Interviewer: The target is an SRPBCC family protein from a hydrothermal vent metagenome, possibly a single domain.

Target sequence: MKIHTAVGQYNASPDVLFSLLSKEENLPKWASNFCTSIEQREDHYFITTTSGQELCFKIEANAETGTIDMAVGTSKDRMWSGPHRVASDNLGGSLFIFTHIQSPGQTNEEFDMGCKGLAEEFEVIRSLVD

Starting minibinder: EKKVSKEEIRKVVEEIVKELKKLGYILKNFGGFLVMNLYSLGFTEKSLEKFKKKLKKILKKASKNKKLDKEEDKKIGKKIFDLAKEVVKEEN

Here is the predicted structure of the unmutated complex.
């Protein structure tokens, strides 16, 4: 099982970055290597992935701590959360700290490609907030 | 009736990914999400074998597509999952 933590640094304030990243409806705007569309069904979101799969998706966020837990699963009752955070860079800008955990069905090659895809998505985020 | 293991599902998906890569599909973030979805369906050995048989027809049709991009990855992934859902529903 591989784990990779990436950090993006942005000129935008933590509040601006958090506002973008803490809302499910914004996922397709920046996660272009993961999500093609999102739909709300009652109290949960469902995404269509770039692989044509349908997954349940939920963000649990706390603006006071900057924490953003992004949960993905096959149903509302079977979800796995990724621990992420928006923080100050102590210079007026912000950091997005994203931890990518290899899923049991993911090959090492797919995980490594996912890490490269995440780096591309960090630049999409930059185009949206900076 | 006994549900197939996650490892058995992973092996099936590895073969699917291998075949699709031979055909020129891009396959970003493909296998891991497919394993999650297929495992969640609760295949038995019987339904998994029926799925594998019907899957061959899908892959043969896909081999005729010469223009492969991100949209084709999404389309083939959706067809595979839709087939899996149909097979499990019929056999359970």
């Amino acid at each position: 099982m591989k784990i990779h933590t990436a950090v993006g640094q942005y000129n935008a304030s933590p509040d601006v970055l958090f506002s973008l990243l803490s809302k499910e409806e914004n996922l397709p705007k920046w996660a272009s290597n993961f999500c093609t569309s999102i739909e709300q069904r009652e109290d949960h979101y469902f995404i269509t992935t770039t692989s044509g799969q349908e997954l349940c998706f939920k963000i649990e966020a706390n603006a006071e701590t900057g924490t953003i837990d992004m949960a993905v699963g096959t149903s509302k009752d079977r979800m796995w959360s990724g621990p992420h955070r928006v923080a100050s860079d102590n210079l007026g800008g912000s950091l997005f700290i994203f931890t990518h955990i290899q899923s049991p069905g993911q090959t090492n090659e797919e995980f490594d490609m996912g890490c490269k895809g995440l780096a591309e998505e960090f630049e999409v985020i930059r185009s949206l907030v900076d | 009736e006994k549900k197939v293991s996650k490892e058995e599902i992973r092996k099936v998906v590895e073969e699917i990914v291998k075949e699709l890569k031979k055909l020129g599909y891009i396959l970003k973030n493909f296998g891991g999400f497919l394993v999650m979805n297929l495992y969640s369906l609760g295949f038995t050995e019987k339904s998994l074998e029926k799925f594998k048989k019907k899957l061959k027809k899908i892959l043969k049709k896909a081999s005729k597509n010469k223009k492969l991009d991100k949209e084709e990855d999404k389309k083939i992934g959706k067809k595979i999952f839709d087939l899996a859902k149909e097979v499990v529903k019929e056999e359970n």

Designer: All structures and binding effects here are computed, not measured.

Interviewer: With the binder substitutions Arg10 to Asn, Leu34 to Gln and Lys78 to His, would it hold the target more firmly?

Designer: No, far less firmly by prediction, with no reliable pose. Originally, Leu34 packs against the target's Gln53, while Arg10 and Lys78 only graze the target. Losing leucine's hydrophobic surface may matter, but the effects cannot be separated.

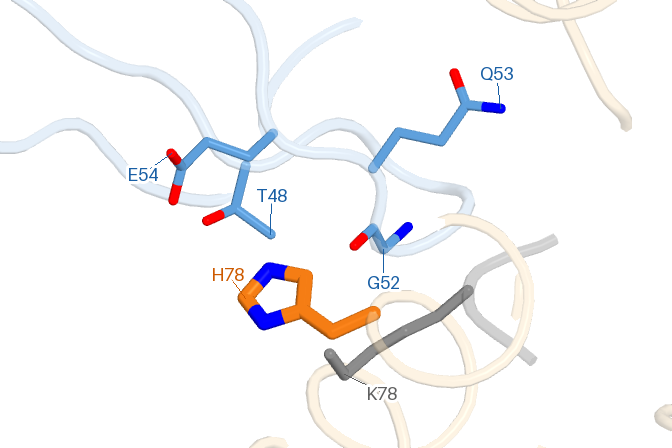
Lys78 to His near the target's Gly52 and Gln53, with the old side chain gray, the new one orange and target residues blue. Throughout, dashed lines are the polar contacts of just the one model drawn; the text counts only contacts that most of the models share.

Interviewer: Do Glu14 to Asp and Phe33 to Gly make a weaker binder?

Designer: Yes, a much weaker one is predicted, and its placement is uncertain. Glu14 has no stable contact, but Phe33, in helix 2, lies against the target's Phe34, Thr49, Gln53 and Leu55. Glycine has no side chain to cover that patch.

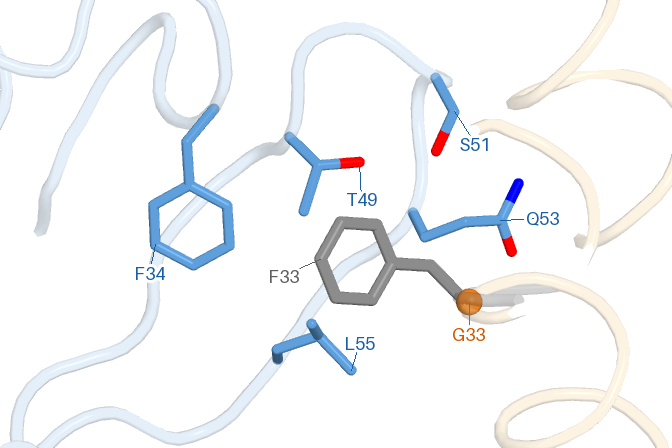
Phe33 to Gly, overlaid on the earlier pose, with the target's Phe34, Thr49, Gln53 and Leu55.

Interviewer: Do Lys21 to Pro and Phe81 to Met reduce affinity?

Designer: Yes, predicted affinity falls sharply, and no convincing complex forms. Lys21 makes no lasting contact, but proline could disrupt helix 1. Methionine also replaces the flat ring that rests on the target's Gln53.

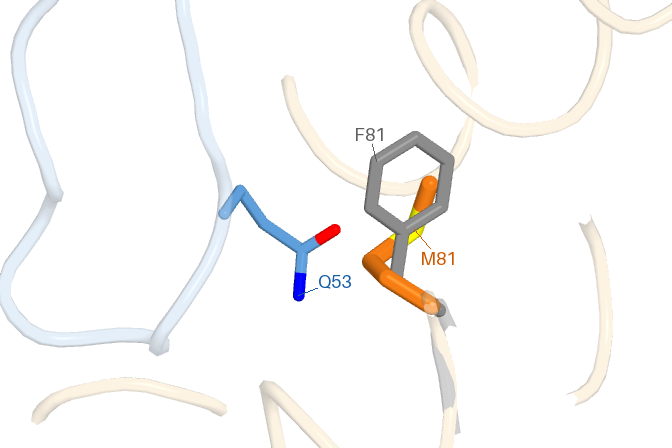
Phe81 to Met, overlaid on the earlier pose, beside the target's Gln53.

Interviewer: True or false: with Asn37 to Leu and Glu91 to Leu, the binder no longer binds as well.

Designer: True, modelled binding is far poorer, without a dependable pose. Asn37 hydrogen-bonds to the target's Gln53 and the backbone of Glu54, which leucine's side chain cannot do. Glu91 has no regular partner on the target.

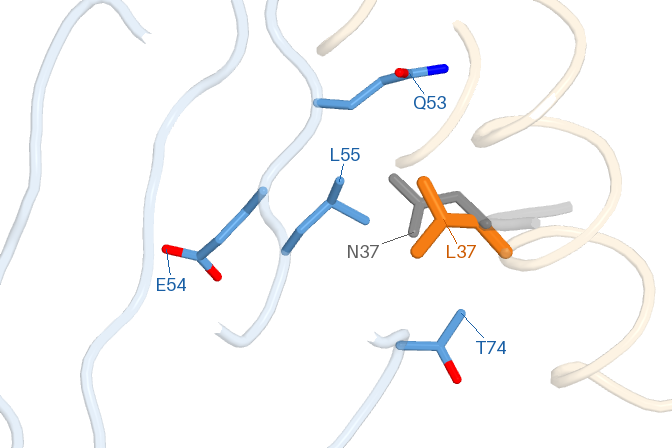
Asn37 to Leu near the target's Gln53, Glu54 and Thr74.

Interviewer: How do Glu14 to Asp and Ser40 to Asp affect the thermodynamic favourability of binding?

Designer: It goes up greatly in the prediction, and this mutant becomes the reference. Ser40 merely packs against the target's Thr74. Asp40 hydrogen-bonds to it and forms a salt bridge with the target's Arg78. Position 14 still makes no stable contact, so that charge pairing is the likelier cause.

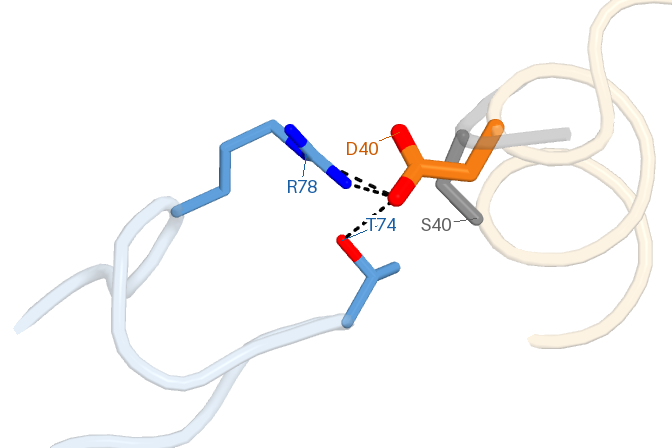
Ser40 to Asp with the target's Thr74 and Arg78.

Interviewer: Would Lys28 to Met and Lys74 to Met give a firmer hold?

Designer: No, a much looser one is expected. Loop residue 28 shifts from the target's Met113 to Asn33. Met74 keeps lysine's packing on the target's Thr36 and Gly52, but the binder's Gly77 loses its backbone hydrogen bond to Gln53. These shifts hardly explain so large a drop.

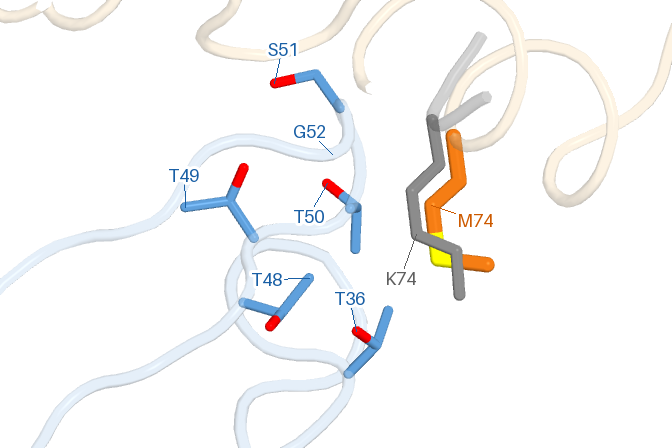
Lys74 to Met near the target's Thr36 and Gly52.

Interviewer: Does pairing Lys28 to Met with Asn37 to Leu weaken the binder?

Designer: Yes, it is predicted to be weaker. Met28 reaches both Asn33 and Met113 on the target, but Leu37 gives up the hydrogen bond to Gln53 and only brushes it. The binder's Met36 and Asp40 also lose packing against the target's Thr74.

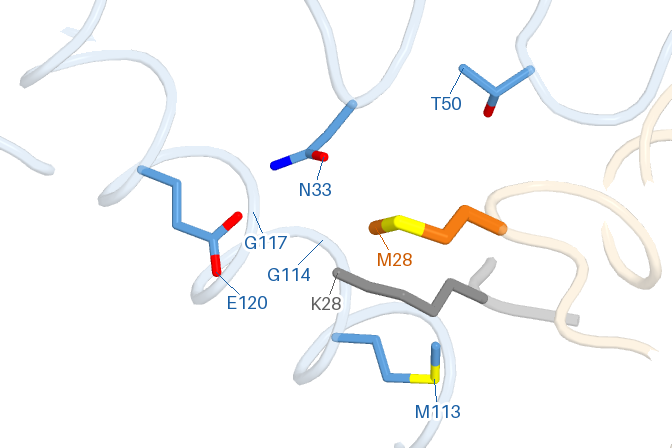
Lys28 to Met near the target's Asn33 and Met113.

Interviewer: Do Lys28 to Met, Phe33 to Gly and Asn37 to Leu together reduce affinity?

Designer: No, they raise the computed affinity, giving a new reference. Only Gly33 distinguishes this from the previous mutant, so it earns the credit in this setting. The ring's packing disappears, but Gly33's backbone hydrogen-bonds to the target's Gln53, while the binder's Leu27 gains contact with Ser51 and Met36 with Pro104. Removing bulk may let helix 2 settle differently. Gly33 also appeared in a much poorer mutant, so context seems to matter.

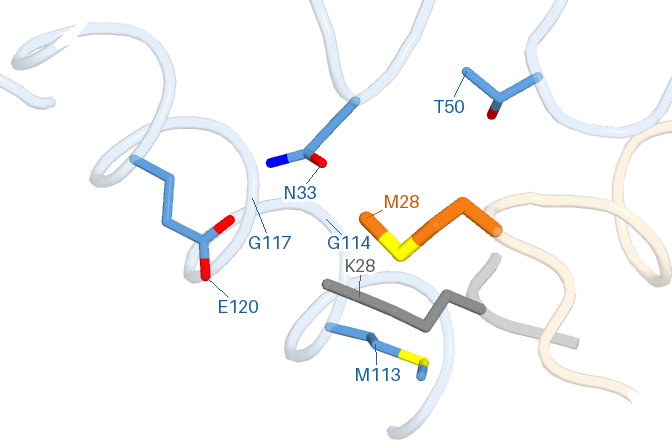
Lys28 to Met with the target's Asn33, Thr50 and Met113.

Interviewer: True or false: with Phe30 to Gln, Gly33 to Asn and Met36 to Ser, binding falls below the reference.

Designer: True, far below by prediction, with no trustworthy pose. Phe30 packs on the target's Ser51, and Met36 on Pro104 and Gly105. Polar replacements probably sacrifice that packing, and Asn33 may crowd the binder's backbone bond to Gln53.

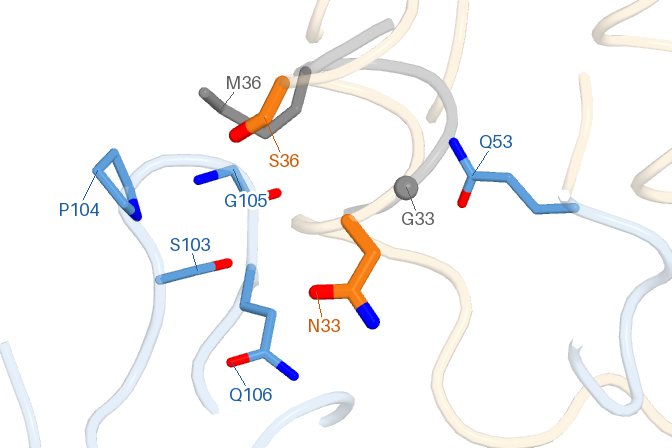
Gly33 to Asn and Met36 to Ser, overlaid on the earlier pose, near the target's Gln53, Pro104 and Gly105.

Interviewer: What do Val17 to Lys, Gly32 to Gln and Asp40 to Ser do to the favourability of binding?

Designer: It drops steeply in the model, and the pose becomes uncertain. Val17 grazes the target's Glu110, and Gly32's backbone hydrogen-bonds to it. Serine cannot keep Asp40's salt bridge with the target's Arg78, one plausible cause.

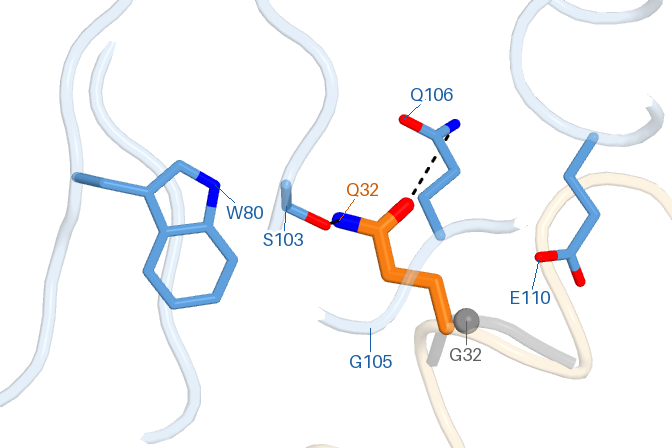
Gln replacing Gly32 near the target's Ser103, Gln106 and Glu110.

Interviewer: Would the binder hold more firmly with Val35 to Asn and Asp40 to Pro?

Designer: No, far less firmly, the prediction says, and no clear pose emerges. Val35 ordinarily rests on the target's Gly105. Asparagine makes that spot polar, while proline removes the charge facing the target's Arg78 and may distort helix 2.

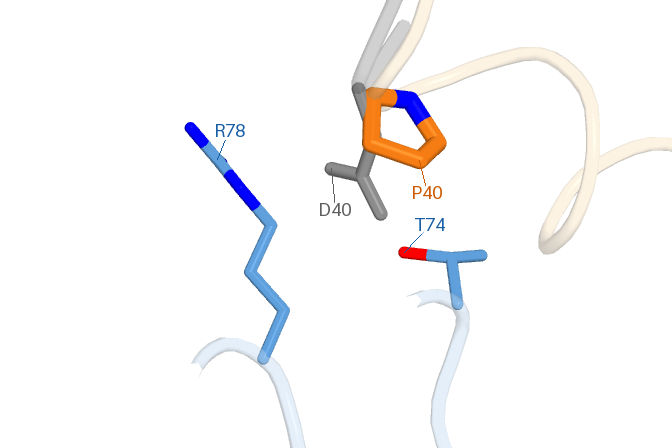
Asp40 to Pro, overlaid on the earlier pose, with the target's Thr74 and Arg78.

Interviewer: Do Val35 to Thr and Lys74 to Asn make it weaker?

Designer: Yes, modelled binding is weaker. Thr35, shaped like valine, still touches the target's Gly105. Asn74 trades lysine's packing on the target's Thr36 and Thr50 for hydrogen bonds to the backbone of Thr49 and Thr50. New hydrogen bonds need not repay the cost of shedding water.

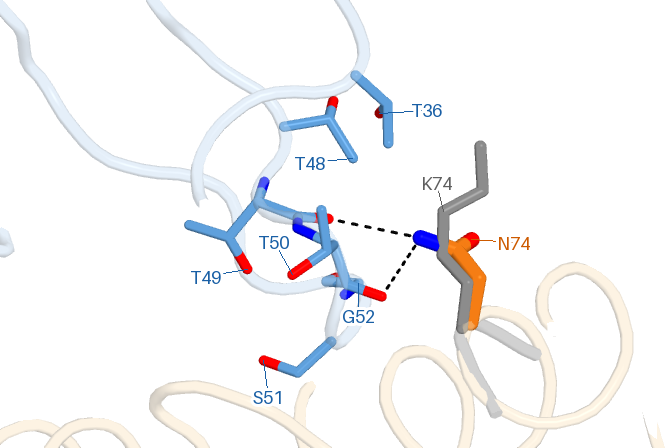
Lys74 to Asn near the target's Thr36, Thr49 and Thr50.

Interviewer: Is affinity reduced by Ile26 to Val and Phe81 to Glu?

Designer: Yes, predicted affinity plunges, leaving no credible pose. Ile26 has no consistent target contact, but Phe81, in helix 4, covers the target's Ser51, Gly52 and Gln53. A charged glutamate probably suits that uncharged stretch poorly.

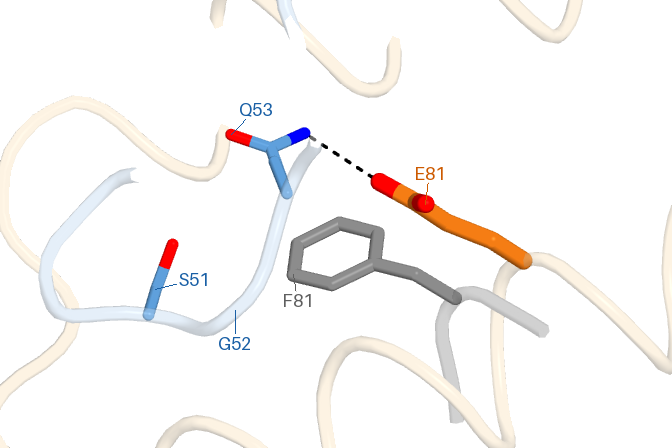
Phe81 to Glu with the target's Ser51, Gly52 and Gln53.

Interviewer: True or false: Ile26 to Leu, Leu27 to Ile and Leu37 to Ser leave it binding less well.

Designer: True, much less well by computation, with its position unresolved. Leu27 packs on the target's Ser51, and Leu37 lightly touches Gln53 and Thr74. Altered branching might reshape the binder's loop, but these modest contacts do not explain the result.

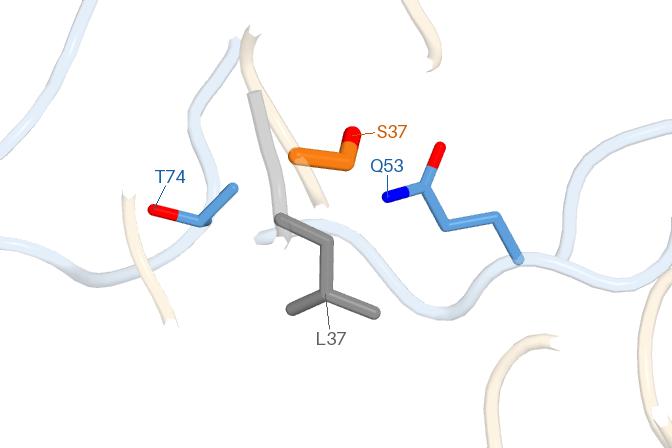
Leu37 to Ser, overlaid on the earlier pose, near the target's Gln53 and Thr74.

Interviewer: How does the favourability of binding respond to Met28 to Phe and Asp40 to Gln?

Designer: It is predicted to fall a long way. Phe28 keeps methionine's contacts with the target's Asn33 and Met113. Gln40 still hydrogen-bonds to the target's Thr74 but loses the salt bridge to Arg78, and the binder's Arg10 loses its own to Glu110. This suggests that charge matters at position 40.

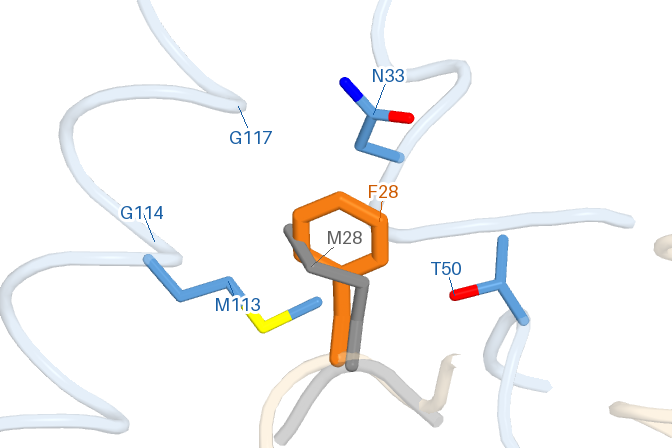
Met28 to Phe beside the target's Asn33 and Met113.

Interviewer: Would Met28 to Ile and Leu37 to Lys tighten the hold?

Designer: No, the expected hold is far looser, with no settled pose. Branched isoleucine may fit the target's Asn33 and Met113 less well than flexible methionine, and Lys37 could bring positive charge near the target's Arg78.

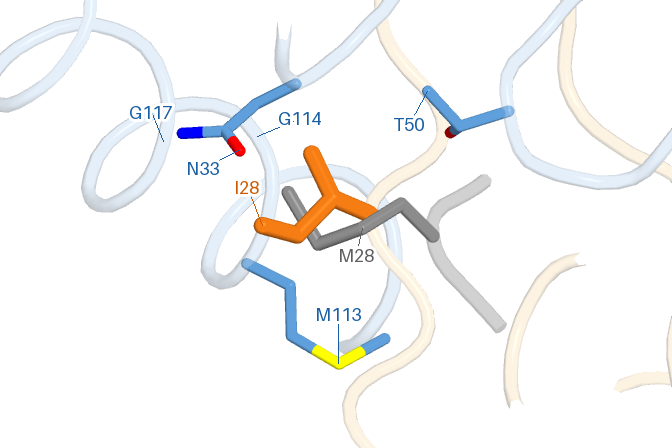
Met28 to Ile near the target's Asn33 and Met113.

Interviewer: Is the binder weaker with Asp14 to Ser and Met36 to Glu?

Designer: Yes, far weaker in the model, which cannot place it reliably. Asp14 only skims the target's Thr107, whereas Met36 packs on Pro104 and Gly105. As with serine earlier, a polar residue at 36 probably matches that loop poorly.

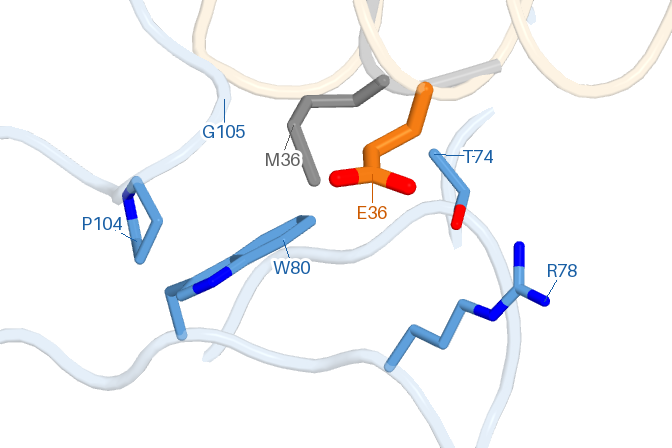
Met36 to Glu near the target's Trp80, Pro104 and Gly105.

Interviewer: Do Lys6 to Ile and Lys52 to Glu lower affinity?

Designer: No, they raise predicted affinity, and this mutant becomes the reference. Lys6, in helix 1, hardly reaches the target's Pro104, whereas Ile6 packs against it, a natural pairing of nonpolar surfaces. Position 52 makes no lasting contact either way, though its charge reversal could contribute.

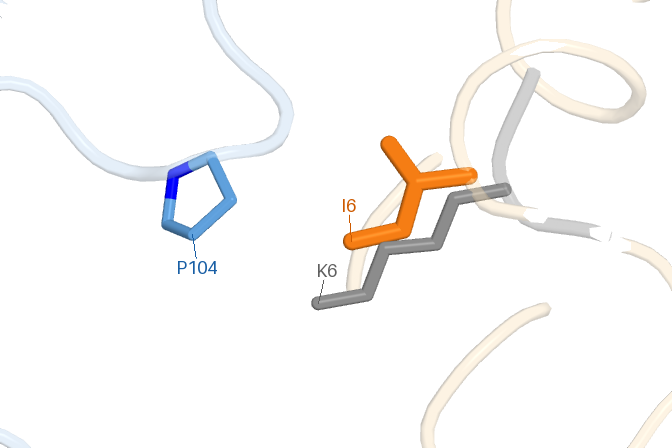
Lys6 to Ile beside the target's Pro104.

Interviewer: True or false: with Arg10 to Gly and Gly32 to Gln, it no longer matches the reference.

Designer: True, it is predicted to bind less well. Gly10 loses arginine's salt bridge to the target's Glu110, hydrogen bond to the Gly105 backbone and packing on Thr107. Gln32 adds hydrogen bonds to the target's Ser103 and Gln106, but the binder's Val35 and Met36 come off the Pro104–Gly105 loop. The losses apparently outweigh the gains.

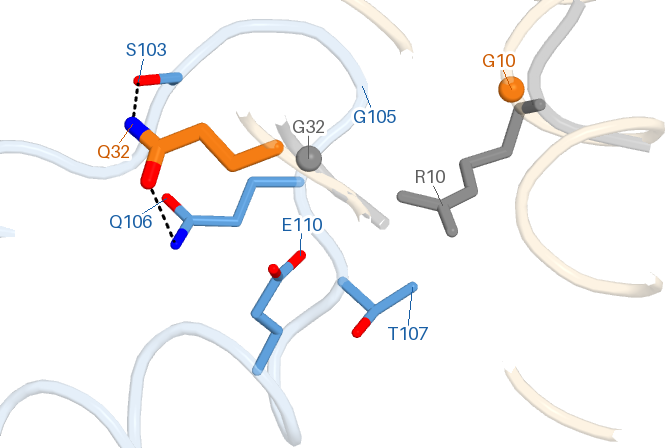
Gly32 to Gln and Arg10 to Gly near the target's Ser103, Gln106 and Glu110.

Interviewer: Which design comes out best?

Designer: The one carrying Ile6, Asp14, Met28, Gly33, Leu37, Asp40 and Glu52. It is predicted to bind far better than the start, with a confidently modelled interface.

Its sequence: EKKVSIEEIRKVVDEIVKELKKLGYILMNFGGGLVMLLYDLGFTEKSLEKFEKKLKKILKKASKNKKLDKEEDKKIGKKIFDLAKEVVKEEN

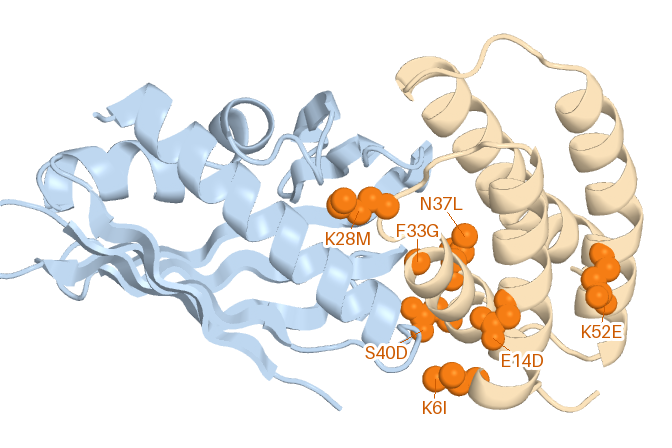
The final complex, target pale blue and binder pale orange, with side chains that differ from the start as orange spheres.

Interviewer: What does this target want from a binder?

Designer: The predictions favor aspartate at binder position 40, facing the target's Thr74 and Arg78, and arginine at 10, facing Glu110. They favor nonpolar Ile6, Val35 and Met36 against the target's Pro104–Gly105 loop, and Leu27, Phe30 and Phe81 over its Ser51–Gln53 stretch. The binder's Lys74 meets the target's Thr36.

Glycines at 32 and 33 offer backbone hydrogen bonds to the target's Glu110 and Gln53, with Gly33 favored alongside Met28 and Leu37. Most substitutions are tested in groups, so individual preferences remain inferences. The predictions discourage helix prolines, polar replacements at the packing positions and losing either charged anchor, even when new hydrogen bonds appear elsewhere.